# A nanobody against a DUF6922 domain-containing protein

The surface this nanobody covers is a patch of helices and loops on a DUF6922 domain-containing protein from *Myroides marinus*, mixing aromatic, aliphatic and charged side chains. All structures and binding effects here are computed, not measured.

Target: MNITSLNLAEMPRVFFWDVDIESLDLKRDYFFIISRILSFTTVEFLCNNIDIIRTQFDMQIIQQVLENTSEIISEDIYKLMSETYDIPNYSHCVNIPV

Starting nanobody: QVQLVESGGGLVQPGGRLRLSCAASGFTGRILLMQWYRQSPGTERELVAAINVQSGRTDYGDSVKGRFTISRDNAKTTVYLEMNSLKPEDTATYYCSALDEEDEYWGRGTQVTVSS

Predicted starting complex, target first:
């Protein structure tokens, strides 16, 4: 599988605005990385890159982040992830308006 | 023609207060993060504060926590920095920054001088 297609340096800087991207390790820091992608992303960006994300992180990892992240993730992103990966539609934030 | 225009800088006594403003215009994409940085002569630019435009989450540099507050006007594309209990070491040029998905934009800066 083409794992090298997920390159943190090519992602929008805003996702990782407060850290040195070269200090991040995908295996060690996956929870933070996924949380930031999901928190800042748009539906358009996510749809264009979802296959790359799936090849890097399996569904159990993505589901764990969705269930446990302290970041606010929009309803549209939860819906996209649920429909694509058959993940239960679950929000840690009480009724965020669309 | 993206523009970020800072205002509100000036000379203030130690222990004083200032409020900086940053007006954003000309953006065609969605602004996702707005920030304040500062730089003193001979030093590197340092993060002061940031606000996630979608969630409202704020983050601060260690040296200003508890004294400075970043906020945003929901009706306008303006971000503020409320600076309290100012110290001489807060003397710097303060820069506004905005990040969208593609790019990072910077203002020209506003000078804050804290001196007796």
């Amino acid at each position: 599988m083409n794992i090298t297609s997920l390159n943190l340096a090519e992602m929008p800087r805003v996702f990782f605005w407060d850290v040195d991207i070269e200090s991040l390790d995908l295996k060690r820091d996956y929870f933070f990385i996924i949380s930031r992608i999901l928190s800042f992303t748009t539906v358009e960006f996510l749809c264009n890159n979802i296959d790359i994300i799936r090849t890097q992180f399996d569904m159990q990892i993505i589901q764990q982040v969705l269930e446990n992240t302290s970041e606010i993730i929009s309803e549209d992103i939860y819906k996209l992830m649920s429909e694509t990966y058959d993940i239960p539609n679950y929000s840690h934030c009480v009724n965020i308006p669309v | 023609q993206v523009q970020l225009v800072e205002s509100g800088g000036g000379l203030v006594q130690p222990g004083g207060r200032l409020r900086l403003s940053c007006a954003a215009s000309g953006f065609t994409g969605r602004i996702l993060l707005m920030q304040w940085y500062r730089q003193s002569p001979g030093t590197e630019r340092e993060l002061v504060a940031a606000i996630n435009v979608q969630s409202g989450r704020t983050d601060y540099g260690d040296s200003v926590k508890g004294r400075f507050t970043i906020s945003r006007d929901n009706a306008k594309t303006t971000v503020y920095l409320e600076m309290n209990s100012l110290k001489p070491e807060d003397t710097a040029t303060y820069y506004c920054s905005a990040l969208d998905e593609e790019d990072e934009y910077w203002g020209r800066g506003t000078q804050v001088t804290v001196s007796s």

Numbering runs sequentially along each chain, not by an antibody scheme. Substitutions are always in the binder, and each candidate is built on and compared with the incumbent, the best design so far.

## Candidate 1

Q: Asn52 in CDR2 rests against target Phe40. Is the N52H variant predicted to bind worse?

A: Yes, worse. No reliable pose emerges, so the cause is uncertain; a rigid ring may fit poorly here.

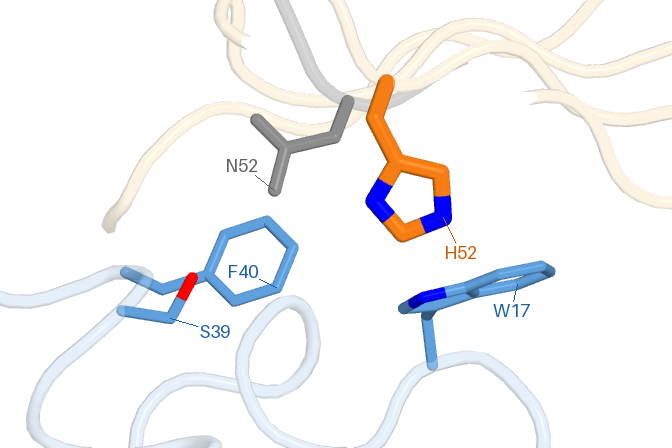
N52H near Trp17, Ser39 and Phe40, with the old side chain gray, the new one orange and target residues blue. Each close-up shows one of several predicted models, with close polar atoms joined by dashes; some don't hold up in repeat predictions, and the text doesn't count them.

## Candidate 2

Q: Binder Asn52, Asp59 and Leu99 touch target Phe40, Trp17 and Val14, respectively. Does N52M+D59Y+L99D leave predicted affinity intact?

A: No, it drops, and the binding geometry is uncertain. A charge against nonpolar Val14 could be costly, but no substitution is isolated.

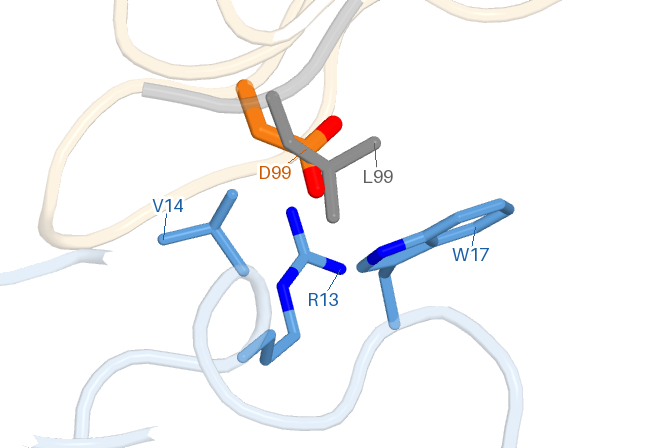
L99D with target Arg13, Val14 and Trp17.

## Candidate 3

Q: Ser55 in CDR2 lies against target Ile72. Tighter or looser predicted binding after S55D?

A: Looser, with no dependable pose. Aspartate may be unwelcome beside greasy Ile72 and acidic Glu71.

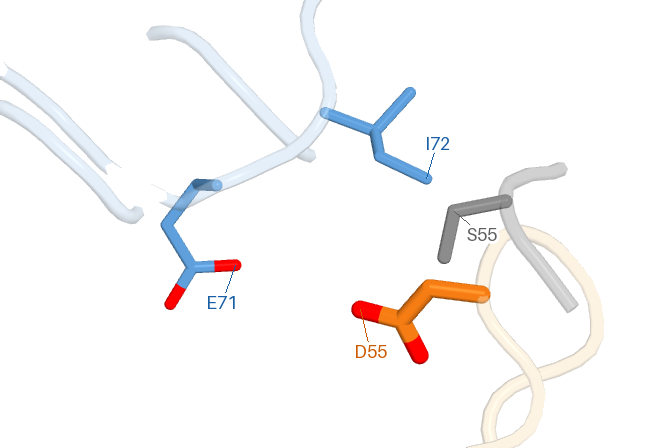
S55D beside target Glu71 and Ile72.

## Candidate 4

Q: Binder Asn52 touches target Phe40, Arg57 forms a salt bridge with Glu71, and Glu101 grazes Pro12, Thr42 and Phe45. Is N52H+R57I+E101Q expected to bind worse?

A: Yes, and its placement is unclear. N52H is already unfavorable alone, and isoleucine cannot form the salt bridge, so this says little about Gln101.

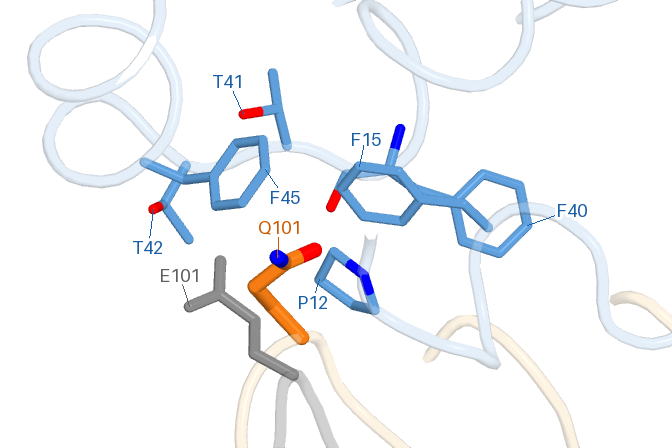
E101Q among target residues including Pro12, Phe15, Thr42 and Phe45.

## Candidate 5

Q: Glu101 in CDR3 only brushes target Pro12, Thr42 and Phe45. Does E101L preserve modelled affinity?

A: It actually increases it, making this the new incumbent. Leu101 packs against Pro12, Phe15 and Phe45, a nonpolar cluster that probably suits a hydrocarbon side chain better than a carboxylate.

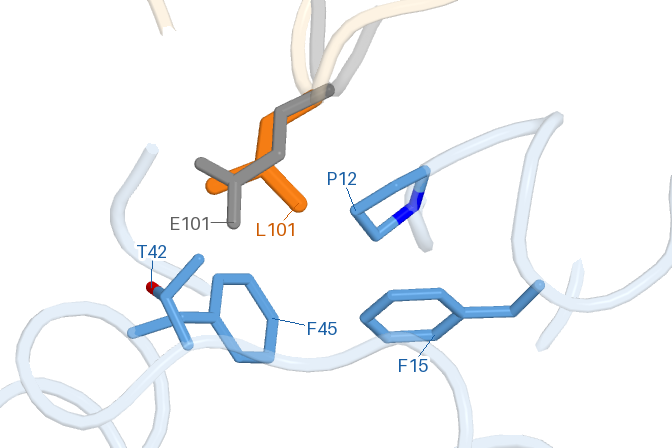
E101L with target Pro12, Phe15, Thr42 and Phe45.

## Candidate 6

Q: In CDR1, Arg30 skims target Thr42, Leu32 touches Val14, and Leu33 meets Val14, Trp17 and Phe40. Tighter or looser computed binding after R30E+L32D+L33R?

A: Much looser, without a credible pose. Putting charges where two leucines cover hydrophobic surface is a likely cause, though the three effects cannot be separated.

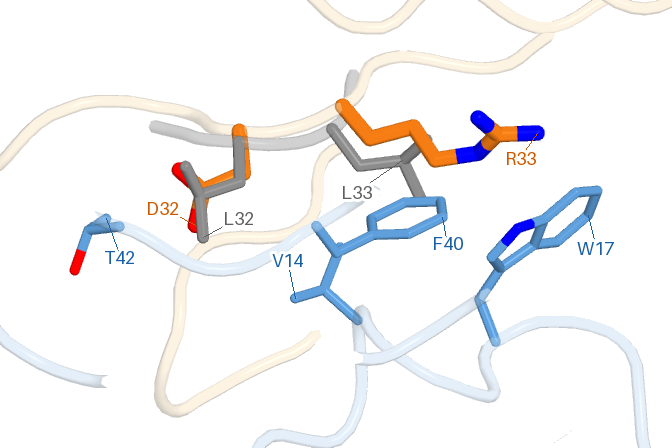
L33R and L32D near target Val14, Trp17 and Phe40.

## Candidate 7

Q: Binder Leu32, Ala50 and Asn52 contact target Val14, Trp17 and Phe40, respectively. Is L32H+A50L+N52M predicted to bind worse?

A: Yes, far worse, and no trustworthy pose results. Polarity at 32 or crowding at 50 or 52 could be responsible.

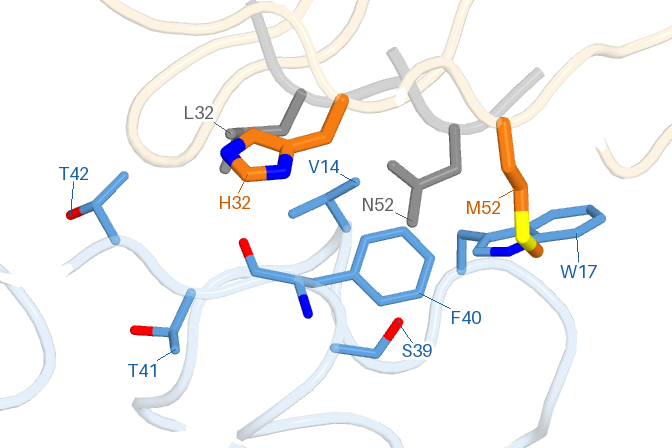
L32H and N52M near target Val14, Trp17, Ser39 and Phe40.

## Candidate 8

Q: Binder Leu101 nestles against target Pro12, Phe15 and Phe45. Does predicted affinity survive L101G?

A: No, it falls sharply, leaving the pose uncertain. Glycine presumably leaves the cluster uncovered and may also loosen CDR3.

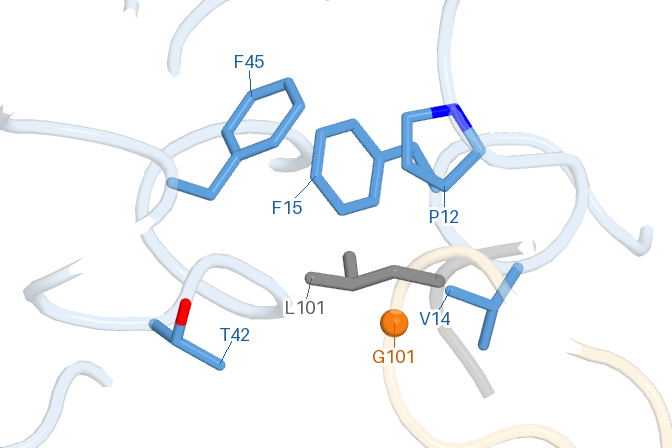
L101G with target Pro12, Phe15 and Phe45.

## Candidate 9

Q: Binder Gln35 grazes target Trp17, Ala50 packs against it, and Asn52 touches Phe40. Tighter or looser modelled binding after Q35I+A50V+N52S?

A: Neither, really, so the incumbent stays. Ile35 and Val50 both pack against Trp17, but Ser52 makes no lasting contact and binder Asp59 loses touch with Trp17. Gains and losses may cancel.

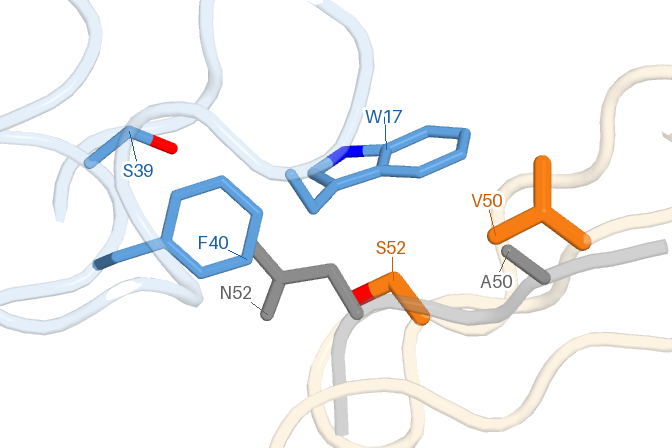
N52S and A50V with target Trp17, Ser39 and Phe40.

## Candidate 10

Q: Leu99 in CDR3 sits against target Val14. Is the L99M variant expected to bind worse?

A: No, better, and it becomes the incumbent. Met99 keeps Val14 and also reaches Arg13 and Trp17, probably because its longer, unbranched chain can follow the surface.

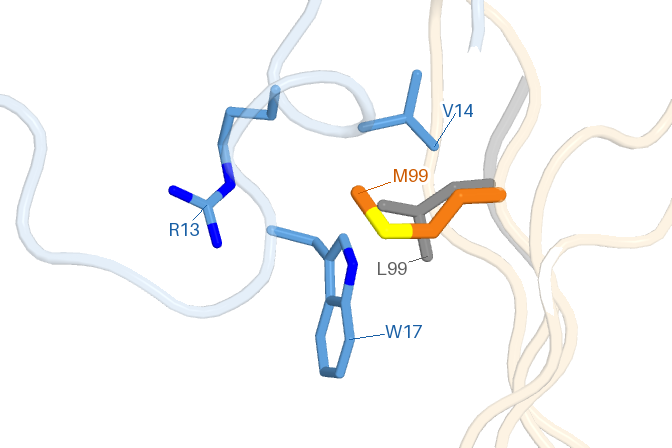
L99M with target Arg13, Val14 and Trp17.

## Candidate 11

Q: Binder Leu33 touches target Val14, Trp17 and Phe40; Asn52 touches Phe40 and now hydrogen-bonds to Ser39; Met99 spans Arg13, Val14 and Trp17. Does L33N+N52D+M99F leave computed affinity intact?

A: No, it drops steeply, with no convincing pose. Lost hydrophobic packing at 33, a charge at 52 or a bulky ring at 99 could each contribute.

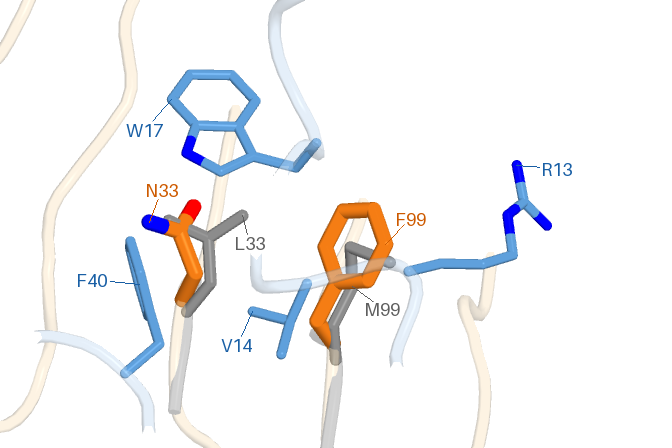
M99F and L33N with target Arg13, Val14, Trp17 and Phe40.

## Candidate 12

Q: Arg57 in CDR2 leans on target Glu71 and forms a salt bridge with it. Tighter or looser predicted binding after R57K?

A: About the same, and the incumbent is kept. Lys57 retains the bridge and also touches Ile72, suggesting that either positive side chain serves.

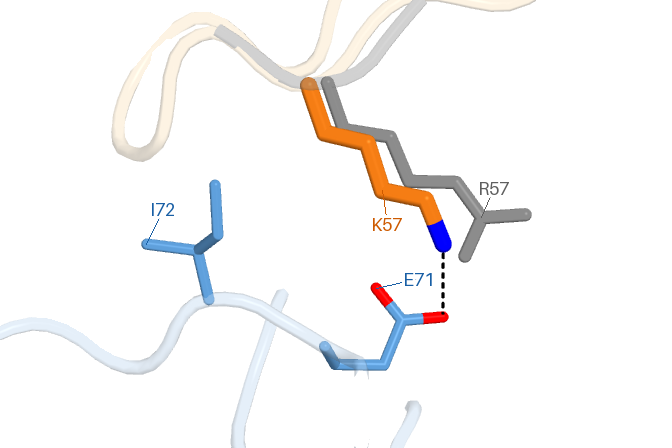
R57K beside target Glu71 and Ile72.

## Candidate 13

Q: Binder Asn52 engages target Ser39 and Phe40, Ser55 touches Ile72, and Glu104 has by now no steady partner. Is N52Q+S55G+E104D predicted to bind worse?

A: No, better, and all three carry forward. Gln52 keeps both contacts and adds a hydrogen bond to the Ser39 backbone, while Asp104 forms a salt bridge with Arg13. Gly55 barely reaches Ile72, and binder Asp59 comes close to the like-charged target Asp18. The new polar bonds may outweigh these costs, but no single substitution can be credited.

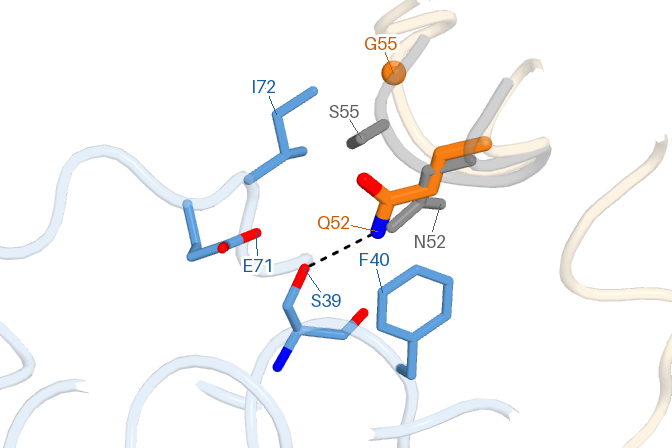
N52Q and S55G with target Ser39, Phe40, Glu71 and Ile72.

## Candidate 14

Q: Gly29 in CDR1 makes no regular contact with the target. Does G29S leave expected affinity intact?

A: Yes, about unchanged, and the incumbent stands. Ser29 finds no partner either. Binder Asp59 is no longer close to target Asp18, with no evident benefit.

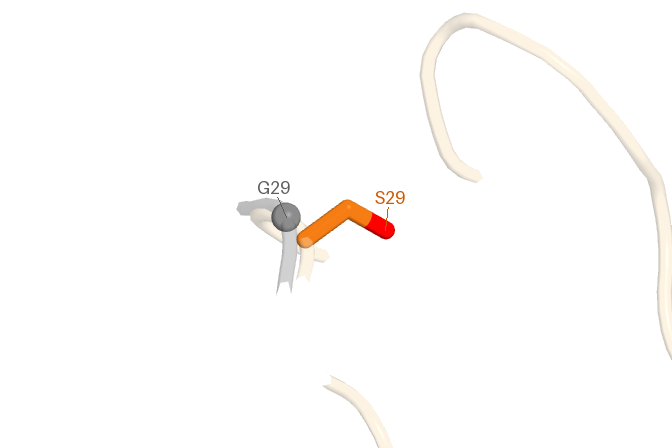
G29S, with no target residue near enough to be drawn.

## Candidate 15

Q: Binder Leu101 covers target Pro12, Phe15 and Phe45. Tighter or looser modelled binding after L101I?

A: Neither, so leucine stays. Ile101 meets the same three residues, suggesting that nonpolar bulk matters more here than branching.

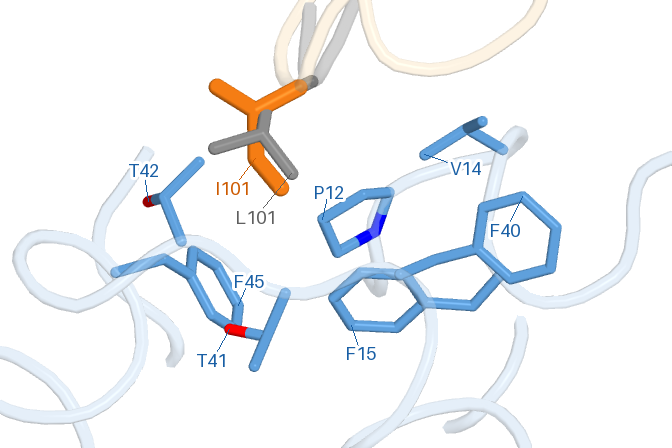
L101I among target residues including Pro12, Phe15 and Phe45.

## Candidate 16

Q: Binder Gly29 has no steady contact, Arg57 pairs with target Glu71, and Asp100 grazes Val14. Is G29S+R57K+D100T predicted to bind worse?

A: No, better, and it takes over as incumbent. Ser29 remains unengaged, Lys57 keeps the salt bridge and Thr100 still only grazes Val14, so the contacts do not explain the gain. The earlier neutral results for G29S and R57K hint at D100T, but it is never tested alone.

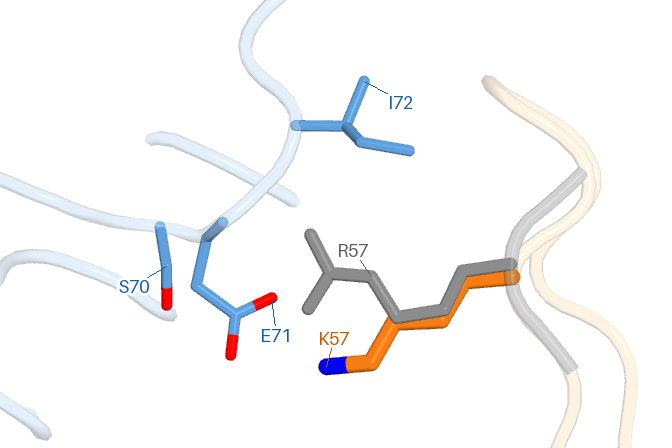
R57K with target Ser70, Glu71 and Ile72.

## The resulting design

Candidate 16 is the overall best, carrying G29S+N52Q+S55G+R57K+L99M+D100T+E101L+E104D. It is predicted to bind far better than the starting nanobody, with a confidently modelled interface.

Final sequence: QVQLVESGGGLVQPGGRLRLSCAASGFTSRILLMQWYRQSPGTERELVAAIQVQGGKTDYGDSVKGRFTISRDNAKTTVYLEMNSLKPEDTATYYCSAMTLEDDYWGRGTQVTVSS

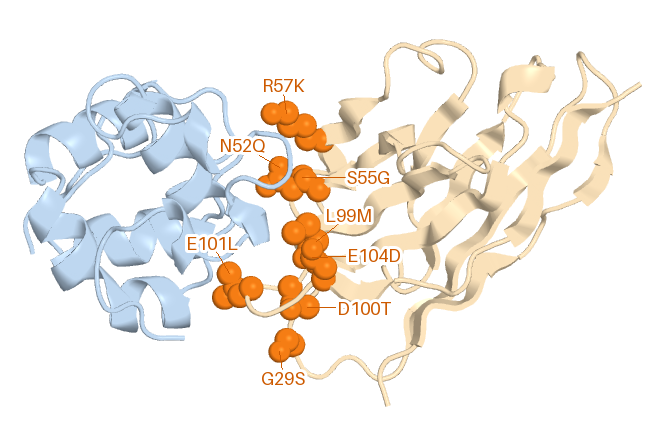
The final complex, with the target pale blue, the binder pale orange and side chains that differ from the start as orange spheres.

## What this target wants from a binder

The predictions favor broad hydrophobic coverage, and the clearest evidence lies in CDR3. Binder position 101 does best with leucine or isoleucine against target Pro12, Phe15 and Phe45. At 99, methionine improves on leucine and spans Arg13, Val14 and Trp17. Binder Leu32 covers target Val14, Leu33 covers Trp17 and Phe40, and Ala50 and framework Leu47 also pack against Trp17.

Around this core, the favored design has matched polar partners: binder Gln52 hydrogen-bonds to target Ser39 while touching Phe40, lysine at 57 pairs with Glu71 (as arginine also can), and Asp104 pairs with Arg13. Binder Gln54 rests on target Ser74, and Asp59 remains near Asp18, a possible repulsion.

The predictions argue against glycine or glutamate at 101, histidine at 52 and aspartate at 55. Charged or polar replacements at 32, 33 and 99 also look best avoided, although that evidence comes only from combined substitutions.